# Substitutions in a nanobody against an Alteromonadales orphan protein

The target is an orphan protein from Alteromonadales.

Target sequence: METTEITKAQLLALLTSWKLGEIDAEALQNWMVTHYDPPEVKIGTGEAEWTQEAMNIVMNEYEIAKIAKFRLDNAQYAIDFVNCIESNFNQTKHLFIQDGFSD

Starting nanobody, numbered sequentially along the chain: EVQLVESGGGLVQPGGSLRLSCAASGFIVIVYDMSWVRQAPGKGLEWVATISEGGDSTDYVDSVKGRFTISRDNAKKSLYLQMNSLRAEDTAVYYCAAAVNPSRIRDGDFHYRGQGTLVTVSS

Backbone model:
């Protein structure tokens, strides 16, 4: 049995690596595909409910979107959303969803 | 423990009505667009209807427009589908589903999906 969880710090480190060009979009998506598996892989254990929700959304969206649509120039929107609090959750979510991906 | 639990399916004659319910828990349901999708025997998933996170925008597949009404009650974390003037072609397992990106809902790309409730329309 493989017991795994993804922490906020792990996700932020991965997103930062992509933002800095240390990994490409394919590597980003492969990581998401490998690790986004709730409830078997727990996401953000111990974080506020809003942070857990943001992490789930970010990981799922990068897992399922076409990599050609990932916008590296706006990688910071994913990072900001993972760092959200309740009061800015919807604002940071909408920026990530609207502008983190091209049409 | 995300859960989407559908109920209200059953056997109904053509022209009849049913109201489906979906109870959501284990996630912040109010920040998701919610949808009903269905799967007829031996077929793939078909999108039926979507309602926006605020409840102010709805959309339907053409074959159900004027017959089905999607609604949500965010205080109760619930999604509903009122189905009127049912036809044999509406026979399917109906699933409640959640997504954040409306552009991908019709492609069957949902964040969460329930276990489904069976609707059978037969004489």
């Amino acid at each position: 049995m493989e017991t795994t969880e993804i922490t906020k710090a792990q996700l932020l480190a991965l997103l930062t690596s992509w933002k800095l060009g240390e990994i490409d979009a394919e590597a980003l998506q492969n990581w998401m595909v490998t690790h986004y598996d709730p409830p078997e892989v727990k996401i953000g254990t111990g974080e506020a409910e809003w942070t857990q929700e943001a992490m789930n959304i970010v990981m799922n969206e990068y897992e399922i979107a076409k990599i050609a649509k990932f916008r590296l120039d706006n990688a910071q929107y994913a990072i900001d959303f993972v760092n959200c609090i309740e009061s800015n959750f919807n604002q940071t979510k909408h920026l990530f969803i609207q502008d983190g991906f091209s049409d | 423990e995300v859960q989407l639990v559908e109920s209200g399916g059953g056997l109904v004659q053509p022209g009849g009505s049913l109201r489906l319910s979906c109870a959501a828990s284990g996630f912040i349901v109010i920040v998701y667009d919610m949808s009903w999708v269905r799967q007829a025997p031996g077929k793939g998933l078909e999108w039926v209807a979507t309602i926006s996170e605020g409840g102010d925008s709805t959309d339907y597949v053409d074959s159900v427009k004027g017959r089905f009404t999607i609604s949500r009650d965010n205080a109760k974390k619930s999604l509903y589908l009122q189905m009127n003037s049912l036809r044999a072609e509406d026979t399917a397992v109906y699933y409640c589903a959640a997504a954040v990106n409306p552009s991908r809902i019709r492609d069957g790309d949902f964040h969460y999906r329930g276990q489904g409730t069976l609707v059978t329309v037969s004489s």

All structures of the target with its binder are computed, so every binding outcome is a prediction and not a measurement.

## D to L at position 109

Binder D109, in CDR3, only grazes target I64. Replacing it with leucine gives a predicted gain in binding, and this becomes the working design.

L109 also makes little contact with I64, but binder H111 trades its hydrogen bonds to target Y36 and N60 for a hydrogen bond and packing with target E61. Removing a negative charge near the hydrophobic I64 and acidic E61 may explain the benefit.

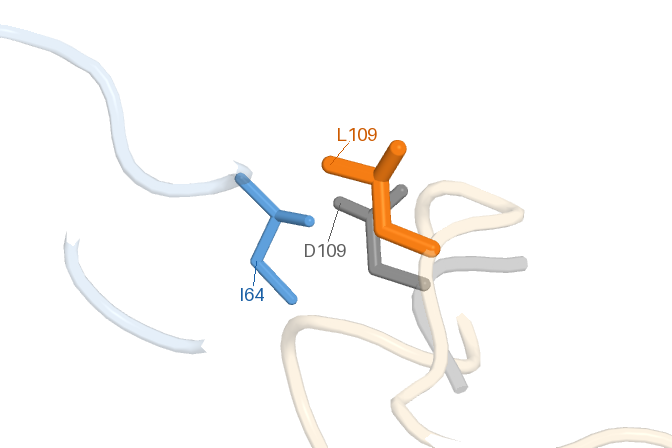
D to L at position 109 beside target I64, with the old side chain in gray, the new one in orange and the target residue in blue. Dashes in these pictures mark polar contacts in a single prediction; the description keeps to bonds found in a majority of the models.

## I to V at position 28 and F to N at position 110

In CDR1, binder I28 rests against target E49, W50 and E53, and its backbone hydrogen bonds to that E53. Binder F110 lightly brushes target I64. The pair is predicted to weaken binding greatly and is dropped.

No reliable binding arrangement emerges. Valine may be too short to fill the space beside W50, or F110 may support the shape of CDR3, but the two effects cannot be separated.

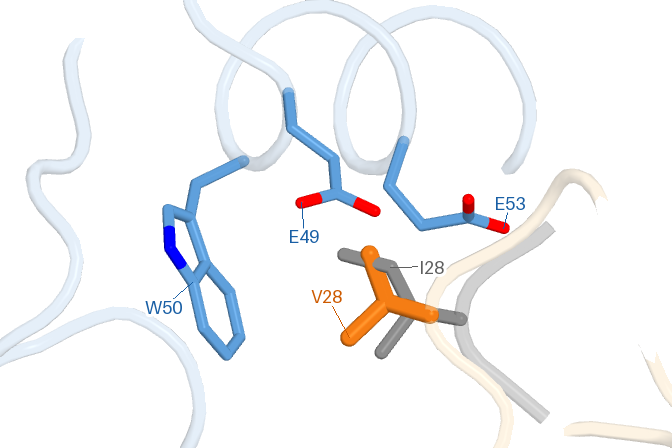
I to V at position 28, with target E49, W50 and E53.

## V to F at position 29 and D to Y at position 33

Neither V29 nor D33, both in the binder's CDR1, keeps a steady contact with the target. With aromatic residues at both positions, computed binding goes up, and the working design takes on both substitutions.

F29 and Y33 make no steady target contact either, so the contacts do not explain the gain. An effect on loop shape is possible, from either substitution or both.

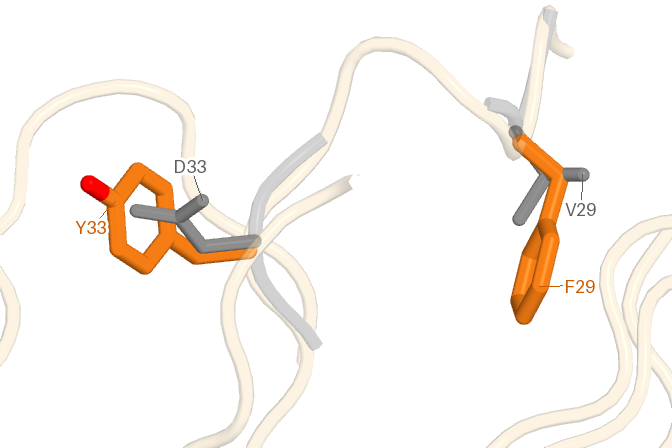
V to F at position 29 and D to Y at position 33, with no target residue near enough to be drawn.

## Y to D at position 32 and R to Q at position 104

Binder Y32 hydrogen bonds to target E53 and lies against both it and I57. Binder R104 forms a salt bridge with target E61 and stretches over E61, I64 and A65. Changing both brings a large predicted loss, so the working design stands.

The binder can no longer be placed with confidence. Aspartate would remove a ring and bring negative charge toward target E53, while neutral glutamine cannot form a salt bridge. Either could be responsible.

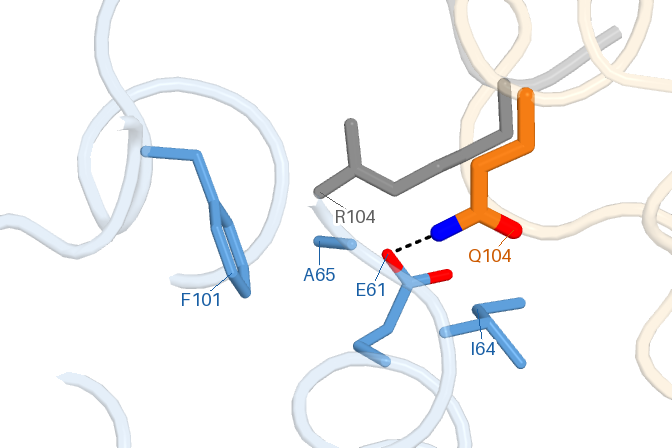
R to Q at position 104, with target E61, I64, A65 and F101.

## N to G at position 101

Binder N101, in CDR3, sits against target I97. Glycine here is predicted to be very damaging, and asparagine stays.

G101 has no steady target contact. Binder R104 also loses its packing with target I64 and A65, and binder Y112 its hydrogen bond to target Y36, although binder H111 gains one to target N60. The spread of these changes suggests that glycine's flexibility unsettles the loop.

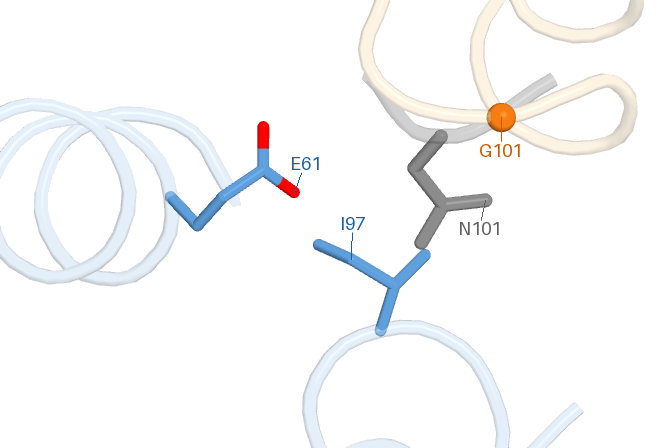
N to G at position 101, with target E61 and I97.

## N to S at position 101

This design puts a smaller polar side chain where binder N101 meets target I97. Computed binding goes down sharply, and the substitution is not kept.

S101 scarcely reaches I97. Binder R104 again loses target I64 and A65, and binder H111 switches its hydrogen bond from target E61 to N60. Polarity alone appears insufficient to hold the loop as asparagine does.

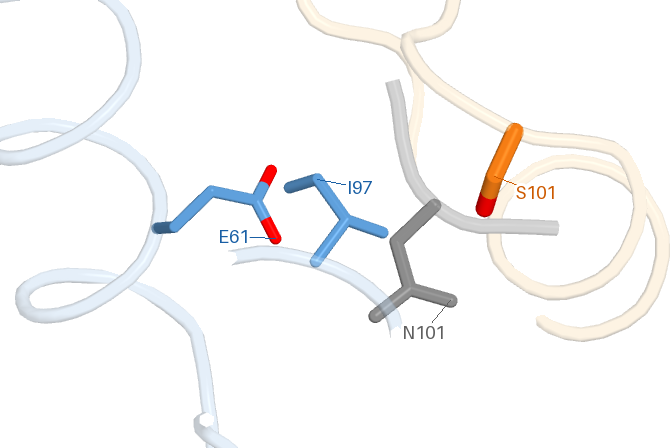
N to S at position 101, with target E61 and I97.

## N to H at position 101

Histidine replaces binder N101 with a larger, polar ring next to target I97. The result is a large predicted loss, leaving the working design unchanged.

H101 keeps the I97 contact, and binder V31 gains one with target W50. Yet binder R104 and H111 change just as they do with serine. Since smaller and larger residues both disturb R104, asparagine's particular shape and hydrogen bonding probably help organize CDR3.

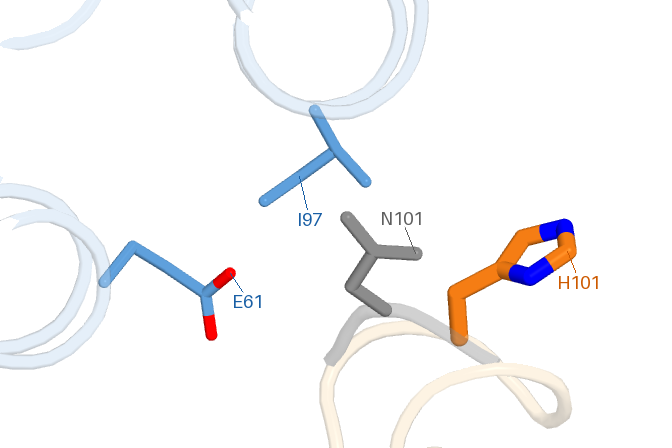
N to H at position 101, with target E61 and I97.

## Y to F at position 112

Binder Y112, in CDR3, hydrogen bonds to target Y36. Phenylalanine, the same ring without the hydroxyl, is predicted to be tolerated, with binding about unchanged. The working design retains tyrosine.

F112 loses the hydrogen bond and only skims target Y36 and N60. That bond seems to add little, perhaps because water can satisfy the same groups about as well.

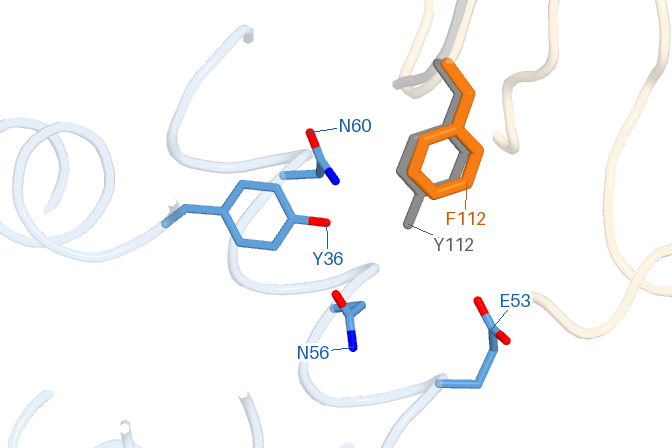
Y to F at position 112, with target Y36, E53, N56 and N60.

## I to R at position 30 and S to R at position 103

Binder I30 in CDR1 and S103 in CDR3 have no lasting contact with the target. Arginine at both positions is predicted to strengthen binding, and both are carried forward.

R30 lies against target W50. R103 hydrogen bonds to the backbone of target I97 and Q98 and forms a salt bridge with target D103. Arginine's length and charge probably let the binder reach additional aromatic and acidic partners, though this design cannot divide the credit.

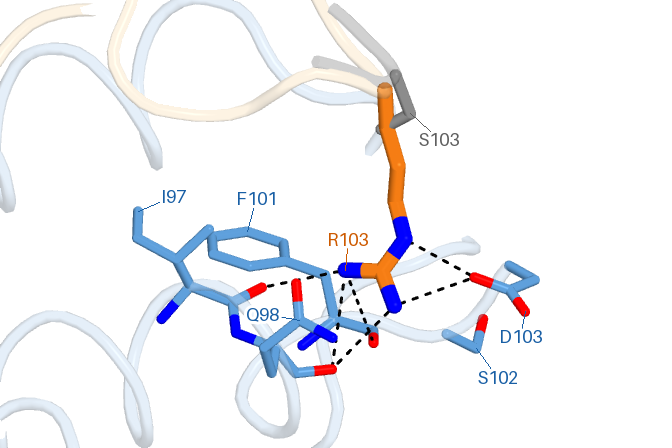
S to R at position 103, with target I97, Q98, F101, S102 and D103.

## L to D at position 109

In the current working design, binder L109 packs against target I64. Restoring the original aspartate produces a predicted loss, so leucine remains.

D109 makes only marginal contact with I64. Binder R104 loses packing with target E61 and I64, and binder N101 loses a hydrogen bond that it makes to E61 in the working design. Both directions of this exchange suggest that a nonpolar residue suits the site better than an acid.

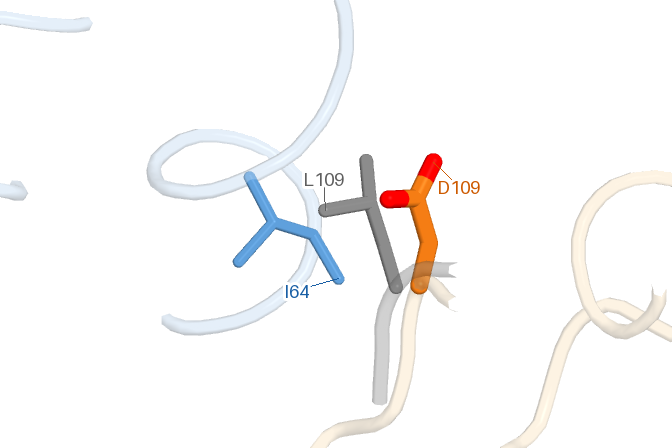
L to D at position 109, with target I64.

## R to G at position 103

Binder R103 engages target D103 and the backbone of target I97 and Q98. With glycine in its place, computed binding falls steeply, and the design is set aside.

G103 has no steady target contact. The hydrogen bond from binder N101 to target E61 disappears too, as does the packing of binder L109 on target I64. Because R30 is still present, this isolates a contribution from position 103, although added flexibility may compound the loss of the arginine's contacts.

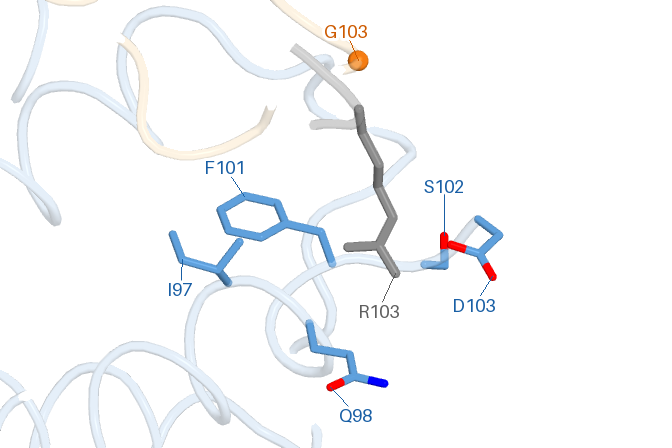
R to G at position 103, with target I97, Q98, F101, S102 and D103.

## N to R at position 101 and L to D at position 109

Binder N101 hydrogen bonds to target E61 and touches I97, while binder L109 rests on target I64. Together the substitutions are predicted to be highly damaging, and neither is adopted.

R101 forms a salt bridge with E61, packs against I97 and hydrogen bonds to its backbone, while D109 hardly touches I64. Binder R103, however, loses its bonds to target I97, Q98 and D103. The two arginines may compete for one site, but D109 is already unfavorable alone, so R101 cannot take all the blame.

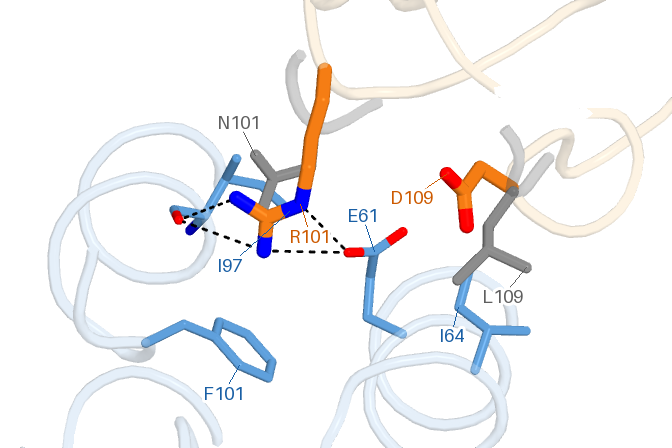
N to R at position 101 and L to D at position 109, with target E61, I64, I97 and F101.

## N to D at position 101 and F to R at position 110

Binder N101 contacts target E61 and I97, whereas binder F110 just reaches target I64. A large predicted loss follows their replacement, and the working design keeps both originals.

The modeled complex is too uncertain to show new contacts. Aspartate resembles asparagine in shape but lacks its hydrogen bond donor and may repel E61. Losing the F110 ring could also contribute.

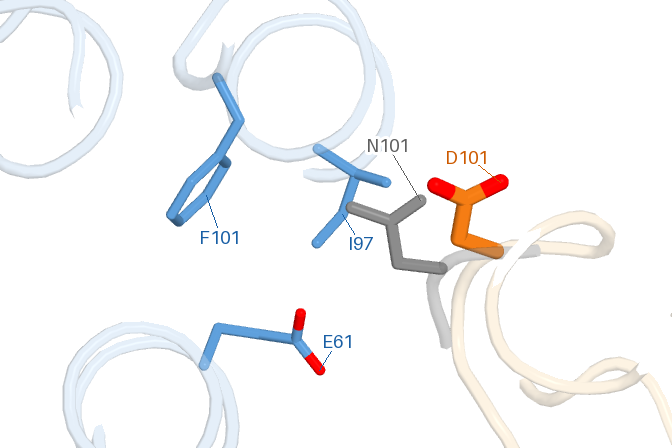
N to D at position 101, with target E61, I97 and F101.

## V to L at position 100

Binder V100, in CDR3, nestles among the target's helical residues I57, E61 and I97. Leucine, one carbon larger, is predicted to weaken binding severely and is not retained.

No dependable placement of the binder results. Both residues are hydrophobic, so the likely cause is fit: the space may accept valine's compact branch but not leucine's longer reach.

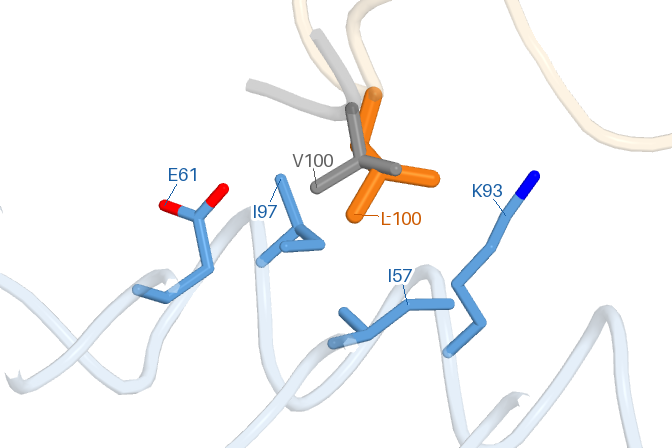
V to L at position 100, with target I57, E61, K93 and I97.

## F to N at position 27 and Y to F at position 32

Binder F27 makes glancing contact with target E53, while binder Y32 hydrogen bonds to that glutamate and packs against it and I57. Computed binding goes far down with this pair, which is discarded.

The binder's position becomes uncertain. F32 would lack the hydroxyl that bonds to E53, but losing the F27 ring might instead destabilize CDR1, so the hydroxyl's importance remains unproven.

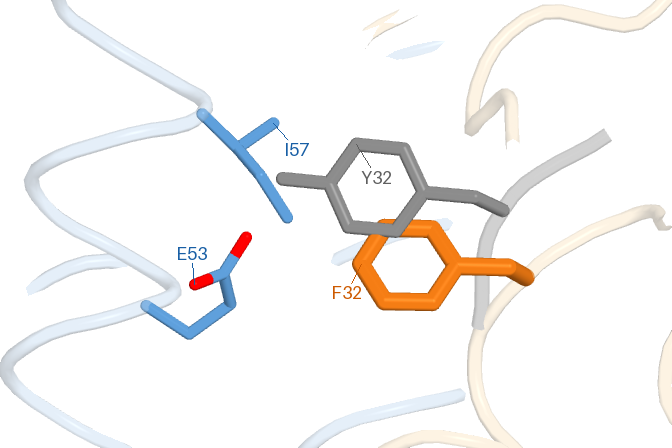
Y to F at position 32, with target E53 and I57.

## Y to L at position 32 and R to L at position 103

Binder Y32 contacts target E53 and I57, and binder R103 bonds to target I97, Q98 and D103. Leucine at both positions causes a large predicted loss, and the working design stays as it is.

There is no trustworthy complex to inspect. Leucine's side chain can supply neither hydrogen bonds nor a salt bridge, which plausibly matters at either site.

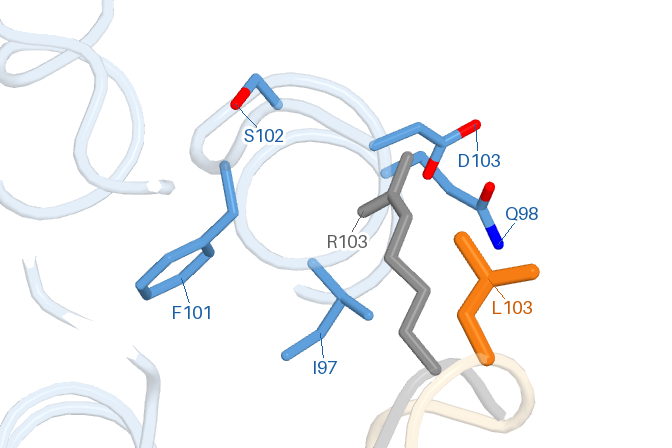
R to L at position 103, with target I97, Q98, F101, S102 and D103.

## The final design and what the target favors

The best design carries V to F at position 29, I to R at 30, D to Y at 33, S to R at 103 and D to L at 109. It shows a large predicted gain over the start, and its interface is modeled with confidence.

Final sequence: EVQLVESGGGLVQPGGSLRLSCAASGFIFRVYYMSWVRQAPGKGLEWVATISEGGDSTDYVDSVKGRFTISRDNAKKSLYLQMNSLRAEDTAVYYCAAAVNPRRIRDGLFHYRGQGTLVTVSS

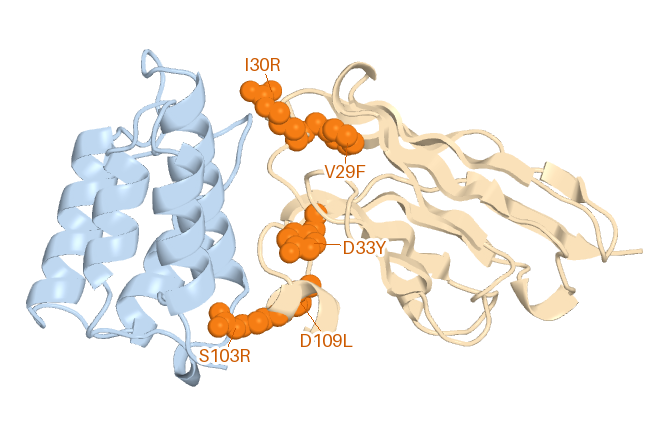
The whole final complex, with the target in pale blue, the binder in pale orange and the side chains that differ from the start as orange spheres.

The predictions favor close packing against the target's helices, with hydrogen bond donors and positive charges facing its acidic residues. Single substitutions give the clearest evidence, all in CDR3: compact valine at 100 between target I57 and I97, asparagine at 101 beside target E61 and I97, arginine at 103 reaching target D103, and nonpolar leucine at 109 against target I64. Position 112 accepts tyrosine or phenylalanine.

Paired substitutions support, less directly, keeping binder I28 and R30 against target W50, Y32 at target E53, and R104 at target E61, along with the binder's aromatic F27, F29, Y33 and F110. Binder V31 contacts target F89 and K93, and the binder's own E53 forms a salt bridge with K93, but neither position is tested.

The predictions argue against lengthening valine 100 to leucine, replacing asparagine 101, stripping the side chain from 103 or placing an acid at 109. They favor preserving the central contacts and seeking gains at positions that touch the target little or not at all.